# Mutating a minibinder against an EthD family reductase

The target was an EthD family reductase from Spongiibacter.

Target sequence: MIKVSITYKNKEGGKFDHQYYAEQHLPMIKSLLGEACLKYEIDKGVSGPAPGSEPGVIAACHIYSPSQQAFMTAFSSVQKEILADVKNYTDISPAMQINEVVQG

Starting binder sequence: GEAEKIAMETFEEFIKEIGDDETLKKIALVIMVSFMYMMGLDFPRPLKELPDEEREEVLEVLKEQYPDEFPEIEEKLKKAQ

Modelled complex:
Amino acid sequence: MIKVSITYKNKEGGKFDHQYYAEQHLPMIKSLLGEACLKYEIDKGVSGPAPGSEPGVIAACHIYSPSQQAFMTAFSSVQKEILADVKNYTDISPAMQINEVVQG
Amino acid sequence: GEAEKIAMETFEEFIKEIGDDETLKKIALVIMVSFMYMMGLDFPRPLKELPDEEREEVLEVLKEQYPDEFPEIEEKLKKAQ
């Protein structure tokens, strides 16, 4: 089982609509990916280590998939729909990372 | 392979559809390059059609996001062009 982590760094002047991301974008991704998305998690950054400080990552999601190949195949066929929706919640480019779920 | 072919065809179709939205185009290119690099796929041919300025903007984002991987990413992007 793998986990794709998608993170948005806090950038001066960057826009991020957390409500749209959680209520529209990720549910759409779950629907489009079908069984290639076992579950997902969504994070809203609260702070860095100091009280009241800005978070380094303002938002993230984690998509769990049976395998890298299952994710690759599904995402490749629906990426147009996913990419077209990004403008509705952010102008920030994400970073992506694939993880093996060692213990969960 | 088949997933690479699907990814390339899907992206080419999308780039034609987004037209002049420069912000969305940059974000989409960053996501697709990240995805294809992570999956070990060849980079798509539409990157050959990017103006130099747009390509440099995408490269600067990728360098910031993946500093250790960036030399290989840049080399692969140059070969796709």
């Amino acid at each position: 089982m793998i986990k794709v982590s998608i993170t948005y760094k806090n950038k001066e002047g960057g826009k991020f609509d957390h409500q749209y991301y959680a209520e529209q974008h990720l549910p759409m991704i779950k629907s489009l990916l079908g069984e290639a998305c076992l579950k997902y998690e969504i994070d809203k950054g609260v702070s860095g280590p100091a009280p009241g400080s800005e978070p380094g990552v303002i938002a993230a999601c984690h998509i769990y998939s049976p395998s890298q190949q299952a994710f690759m195949t599904a995402f490749s066929s629906v990426q147009k729909e996913i990419l077209a929706d990004v403008k509705n919640y952010t102008d920030i480019s994400p970073a992506m990372q694939i993880n093996e779920v060692v213990q969960g | 392979g088949e997933a690479e072919k699907i990814a390339m065809e899907t992206f080419e179709e999308f780039i034609k559809e987004i037209g002049d939205d420069e912000t969305l185009k940059k974000i989409a290119l960053v996501i697709m390059v990240s995805f294809m690099y992570m999956m070990g796929l060849d980079f798509p041919r539409p990157l050959k059609e990017l103006p130099d300025e747009e390509r440099e903007e995408v490269l600067e984002v990728l360098k910031e996001q993946y500093p250790d991987e960036f030399p290989e990413i840049e080399e692969k992007l140059k070969k796709a062009q």

All structures and binding changes here come from a model's prediction of each variant's interface, not from measurement.

## I27Y

Binder residue I27, on helix 2, packed against the target's V86, D91 and I92. With tyrosine in its place, the variant ranked lower than the starting design, which remained the incumbent. Y27 kept only the V86 contact, and nearby the binder's T23 and L24 lost their packing on the target. The aromatic ring was probably too bulky for a site that had suited a branched aliphatic side chain.

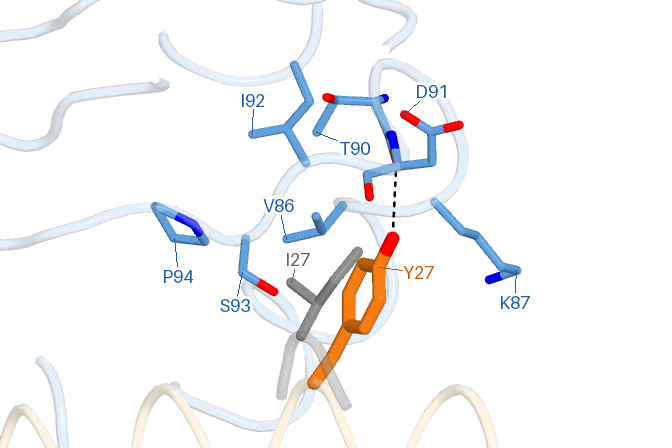
I27Y beside target V86, D91 and I92, with the old side chain in gray, the new one in orange and target residues in blue. Each close-up shows one of several predicted models, with close polar atoms joined by dashes; some don't hold up in repeat predictions, and the text doesn't count them.

## Y66W

From a binder loop, Y66 rested on target A95 and hydrogen-bonded to the backbone of M96. The modelled interface deteriorated when it became tryptophan. W66 only grazed M96, keeping neither the bond nor the packing. Tryptophan can donate a hydrogen bond, but its ring nitrogen presumably could not stand in for the hydroxyl at tyrosine's tip.

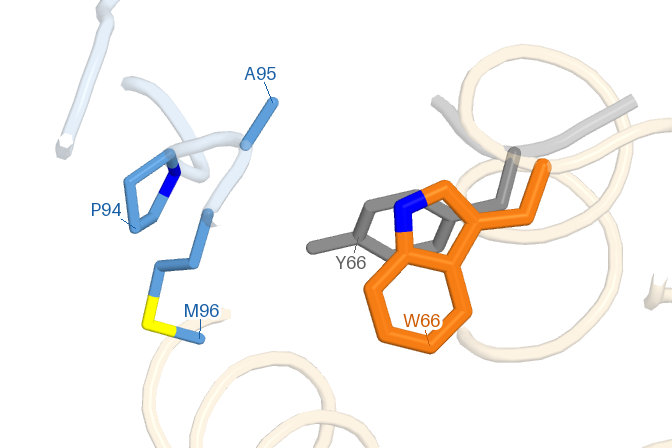
Y66W beside target P94, A95 and M96.

## Y66H

Histidine next replaced the same tyrosine, the partner of target A95 and M96. This variant came out behind in the prediction. H66 made only faint contact with M96, while other packing was both gained and lost. With a larger and a smaller ring each falling short, the position seemed to depend on tyrosine's particular reach and hydroxyl group.

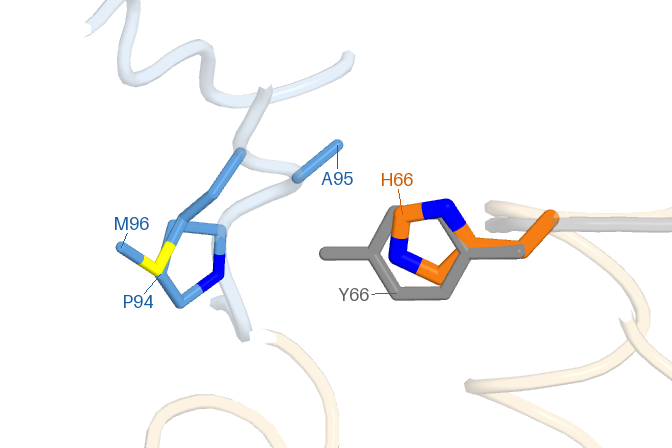
Y66H with target P94, A95 and M96.

## I27S

Binder I27, which lay against target V86, D91 and I92, was changed to serine. The variant ranked far lower than the incumbent. S27 formed a hydrogen bond to target S93 but gave up all the isoleucine's packing. A small polar group, which must shed water to make such a bond, was apparently a poor exchange for buried nonpolar surface.

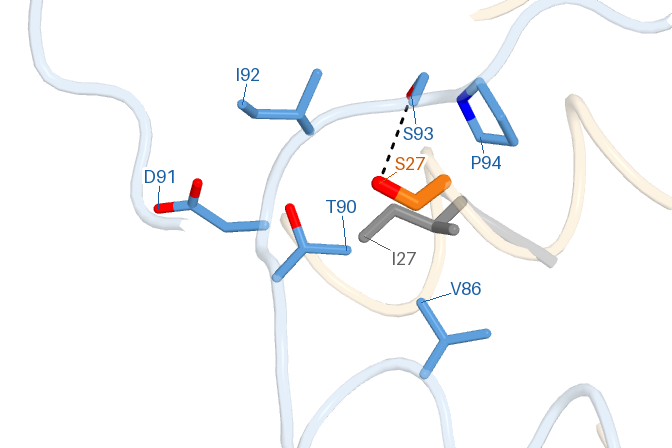
I27S among target V86, D91, I92 and S93.

## L24F

On binder helix 2, L24 leaned against target K87. Substituting phenylalanine left the prediction essentially level, and the mutation was not kept. F24 also packed on K87, with some contacts rearranged elsewhere. The long hydrocarbon stem of a lysine can plausibly accommodate either side chain.

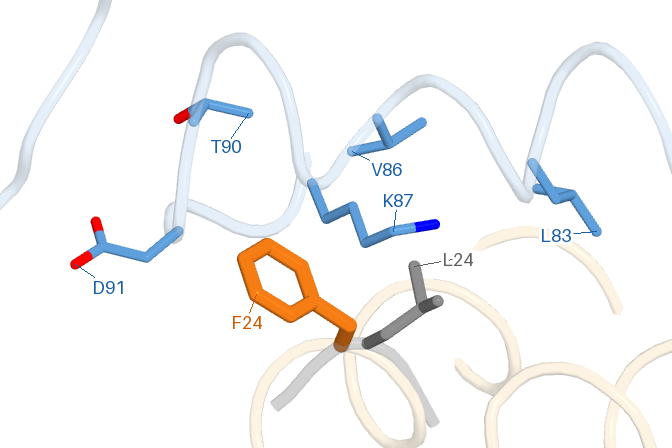
L24F near target L83, V86 and K87.

## A7W/F14W

Two residues of binder helix 1 became tryptophan. A7 had packed on target S76 and made a backbone hydrogen bond to Q79, while F14 had touched target K80, L83 and A84. The pair underperformed in silico by a wide margin. W7 packed on F75, S76 and Q79 without the hydrogen bond, and W14 lost A84. Binder A3, I6 and T10 also shed contacts, suggesting that the added bulk disturbed how the helix sat. This variant alone could not apportion the blame.

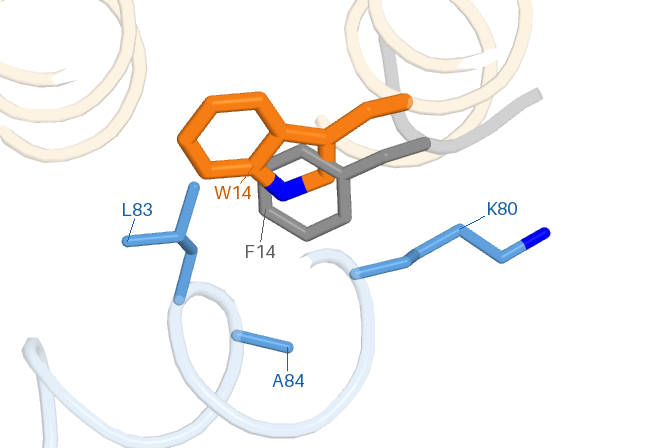
F14W, from A7W/F14W, with target K80, L83 and A84.

## F11H/Y66V

Histidine replaced binder F11, which only brushed target Q79, and valine replaced Y66, which engaged target A95 and M96. The modelled interface deteriorated sharply. Neither new residue could be placed reliably, so contacts cannot explain the result. Losing the tyrosine's hydrogen bond would fit the earlier variants, but F11H may also have contributed.

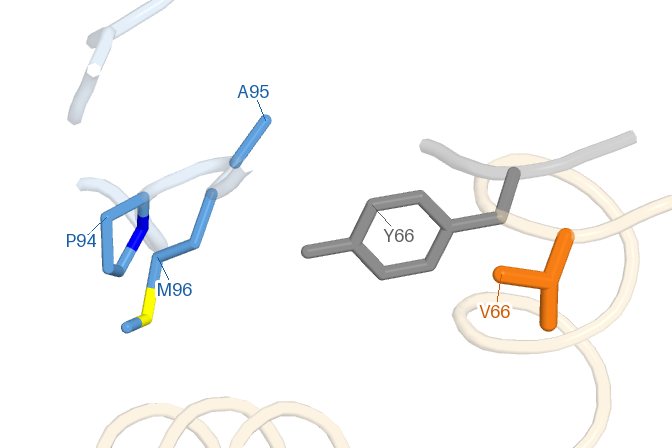
Y66V, from F11H/Y66V, with target P94, A95 and M96.

## E64V

E64, on binder helix 4, lay just within reach of target K9 and was mutated to valine. The variant ranked about the same, so the incumbent stayed. V64 was similarly marginal to K9. Glutamate can attract lysine, but this loose pairing probably contributed little.

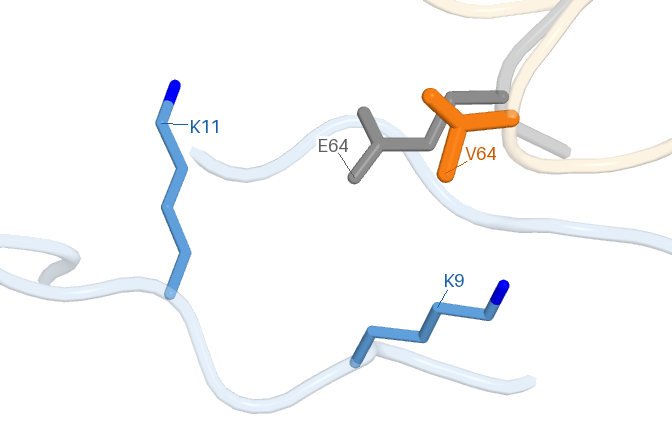
E64V near target K9 and K11.

## E64I

Isoleucine was then substituted for binder E64, with its glancing contact to target K9. The prediction hardly moved, and glutamate was retained. I64 still only skimmed K9; elsewhere, binder M32 gained target L83 and binder M38 lost target Q97. Position 64 seemed too peripheral for a hydrophobic side chain to find anything to cover.

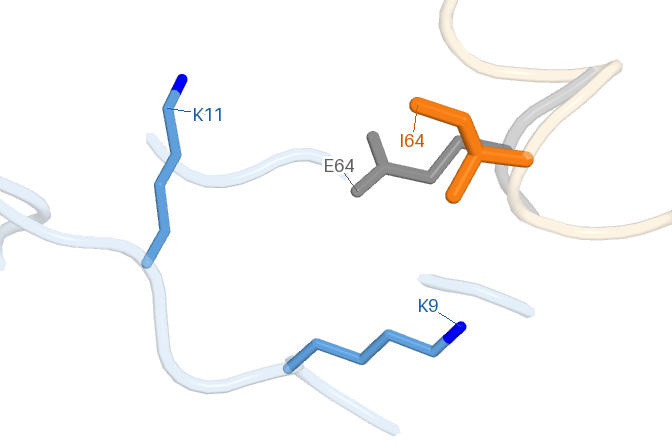
E64I alongside target K9 and K11.

## S34R

The small S34 of binder helix 2 sat against target M96. With arginine there, the design came out behind the incumbent in the prediction. R34 kept the packing and added a hydrogen bond to the M96 backbone, but binder A3, I6 and M38 lost contacts while I27 and F35 gained some. Accommodating a long, charged side chain may have cost more than the bond returned.

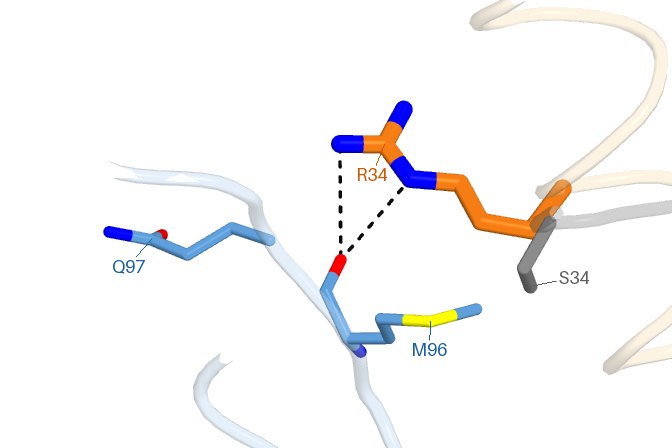
S34R beside target M96 and Q97.

## F14W

Binder F14, which covered target K80, L83 and A84, was now changed to tryptophan on its own. The variant ranked lower. W14 held L83 and A84 but lost K80, and binder I6 came away from target S77. The larger ring seemed to fit this patch less well. The setback was smaller than that of A7W/F14W, implying that A7W had added harm in that pair.

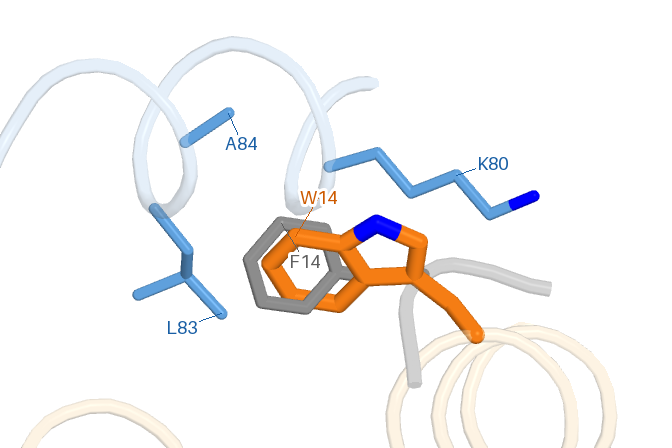
F14W against target K80, L83 and A84.

## Q65N

Q65, on binder helix 4, hydrogen-bonded to the backbone of target S93 and packed on A95. When it was shortened to asparagine, the modelled interface improved, and this variant became the incumbent. N65 kept A95 and moved its hydrogen bond to the backbone of P94. Binder M32 gained packing on target F75 and L83, while binder I6 left target S76 and S77. An amide on a shorter tether may have let the binder settle more favorably.

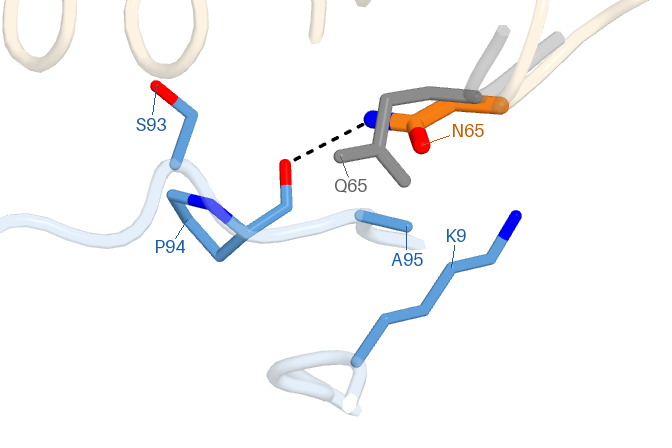
Q65N with target S93, P94 and A95.

## T10E/M38V

On the Q65N background, glutamate replaced binder T10, which packed on target Q79 and K80, and valine replaced M38, which spanned target M96, Q97 and I98. The combination underperformed in silico. E10 barely met the target and formed no salt bridge with K80. V38 kept M96 and I98 and gained a backbone hydrogen bond to target Q68, but lost Q97. Thinner packing at either site could account for the decline.

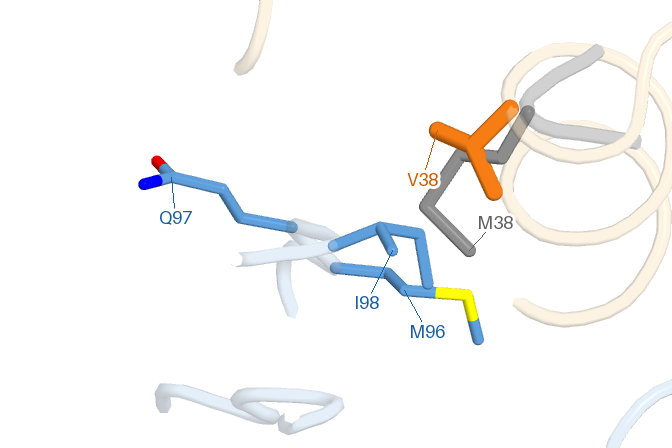
M38V, from T10E/M38V, with target M96, Q97 and I98.

## A3F/L24Q

Binder A3, now only lightly touching target M72, T73 and S76, became phenylalanine, and L24, resting on target K87, became glutamine. The result was a near tie in the prediction, and neither mutation was carried forward. F3 packed on T73 and Q24 preserved the K87 contact, while binder A7, T10 and A28 lost packing and M38 gained some. The gains and losses may have cancelled.

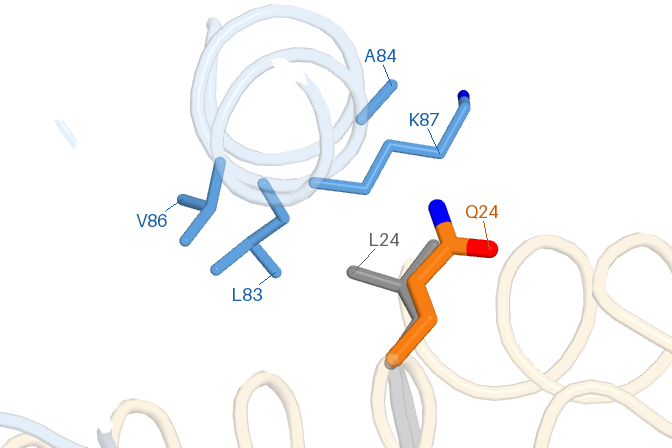
L24Q, from A3F/L24Q, near target L83, A84 and K87.

## A7L/L24H

Leucine replaced binder A7, which touched target S76 and made a backbone hydrogen bond to Q79, and histidine replaced L24, the neighbor of target K87. This variant outperformed the incumbent in silico, so both mutations were kept alongside Q65N. L7 packed on target F75, S76 and Q79 and, unlike tryptophan, retained the hydrogen bond. H24 packed on target A84 and K87 and hydrogen-bonded to the backbone of L83, although binder A28 lost its L83 contact. Each new residue extended its predecessor's interactions, a plausible source of the gain, but neither was tested alone.

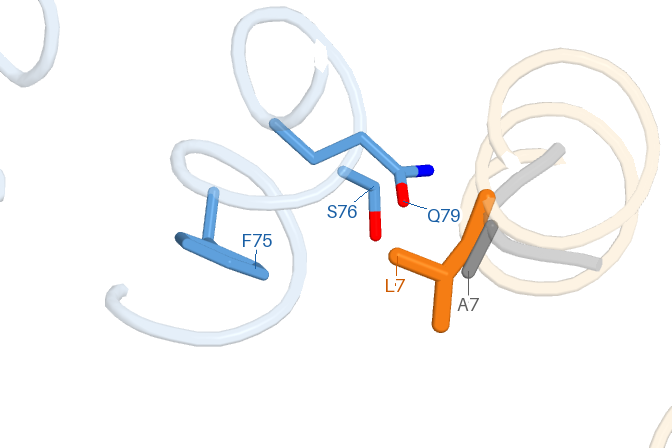
A7L, from A7L/L24H, with target F75, S76 and Q79.

## A3I/S34Q

In the new incumbent, binder A3 made a backbone hydrogen bond to target S76, and binder S34 packed on target M96. Changing them to isoleucine and glutamine, respectively, gave a variant that ranked lower. I3 lost the bond and scarcely reached T73 and S76. Q34 kept its packing and hydrogen-bonded to the backbone of target P94 and M96, yet binder L7, M32 and M39 lost contacts. As with S34R, a longer side chain may have unsettled the wider interface, though A3I could also have been responsible.

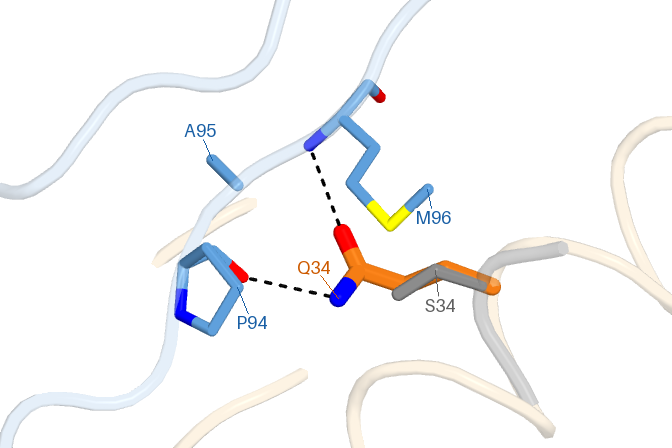
S34Q, from A3I/S34Q, beside target P94, A95 and M96.

## G1S/I27V

Serine replaced binder G1, which had no consistent target contact, and valine replaced I27, still packed on target V86, D91 and I92. The modelled interface held roughly steady, and the incumbent was unchanged. S1 found no lasting partner, while V27 packed on D91 and S93. Set against the tyrosine and serine variants, this suggested that position 27 tolerated modest shortening if it stayed aliphatic.

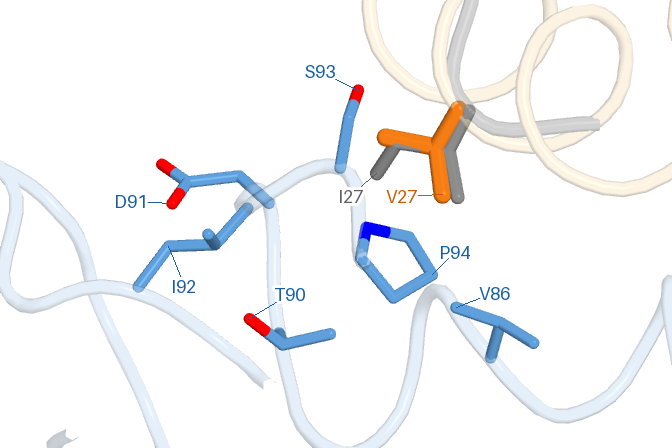
I27V, from G1S/I27V, among target V86, D91, I92 and S93.

## The final design: A7L/L24H/Q65N

The best design carried A7L/L24H/Q65N and came out far ahead of the start, with a confidently predicted interface.

Final binder sequence: GEAEKILMETFEEFIKEIGDDETHKKIALVIMVSFMYMMGLDFPRPLKELPDEEREEVLEVLKENYPDEFPEIEEKLKKAQ

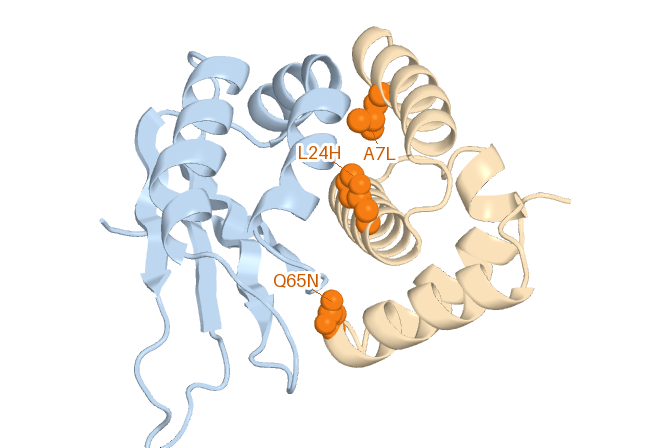
The whole final complex, with the target in pale blue, the binder in pale orange and the side chains of A7L/L24H/Q65N as orange spheres.

## What the predictions favored

The predictions favored a largely hydrophobic face on binder helix 2. Its I31, M32, F35, M38 and M39 covered target F71, M72, F75, L83, P94, M96 and I98, although among these binder residues only M38 was mutated, and only in a pair. On the same helix, position 27 did best with a branched aliphatic side chain and position 34 with the small serine. Position 24 was more tolerant, and histidine there reached the target backbone.

On binder helix 1, the preferred residues were phenylalanine at 14 and, in combination with H24, leucine at 7. Binder T10 packed on target Q79 and K80, and binder E17 formed a salt bridge with that lysine. Along target P94 to M96, the predictions favored precisely placed hydrogen bonds to the backbone, from asparagine at binder position 65 and tyrosine at 66. Binder E64 ended in salt bridges with target K9 and K11, though replacing it in the starting design had made little difference.

The changes to avoid, by these predictions, were tryptophan at binder position 14 and probably 7, tyrosine or serine at 27, long side chains at 34, and replacement of Y66. A new hydrogen bond did not ensure better predicted binding: the variants that advanced kept the local packing they inherited and adjusted or extended the contacts around it.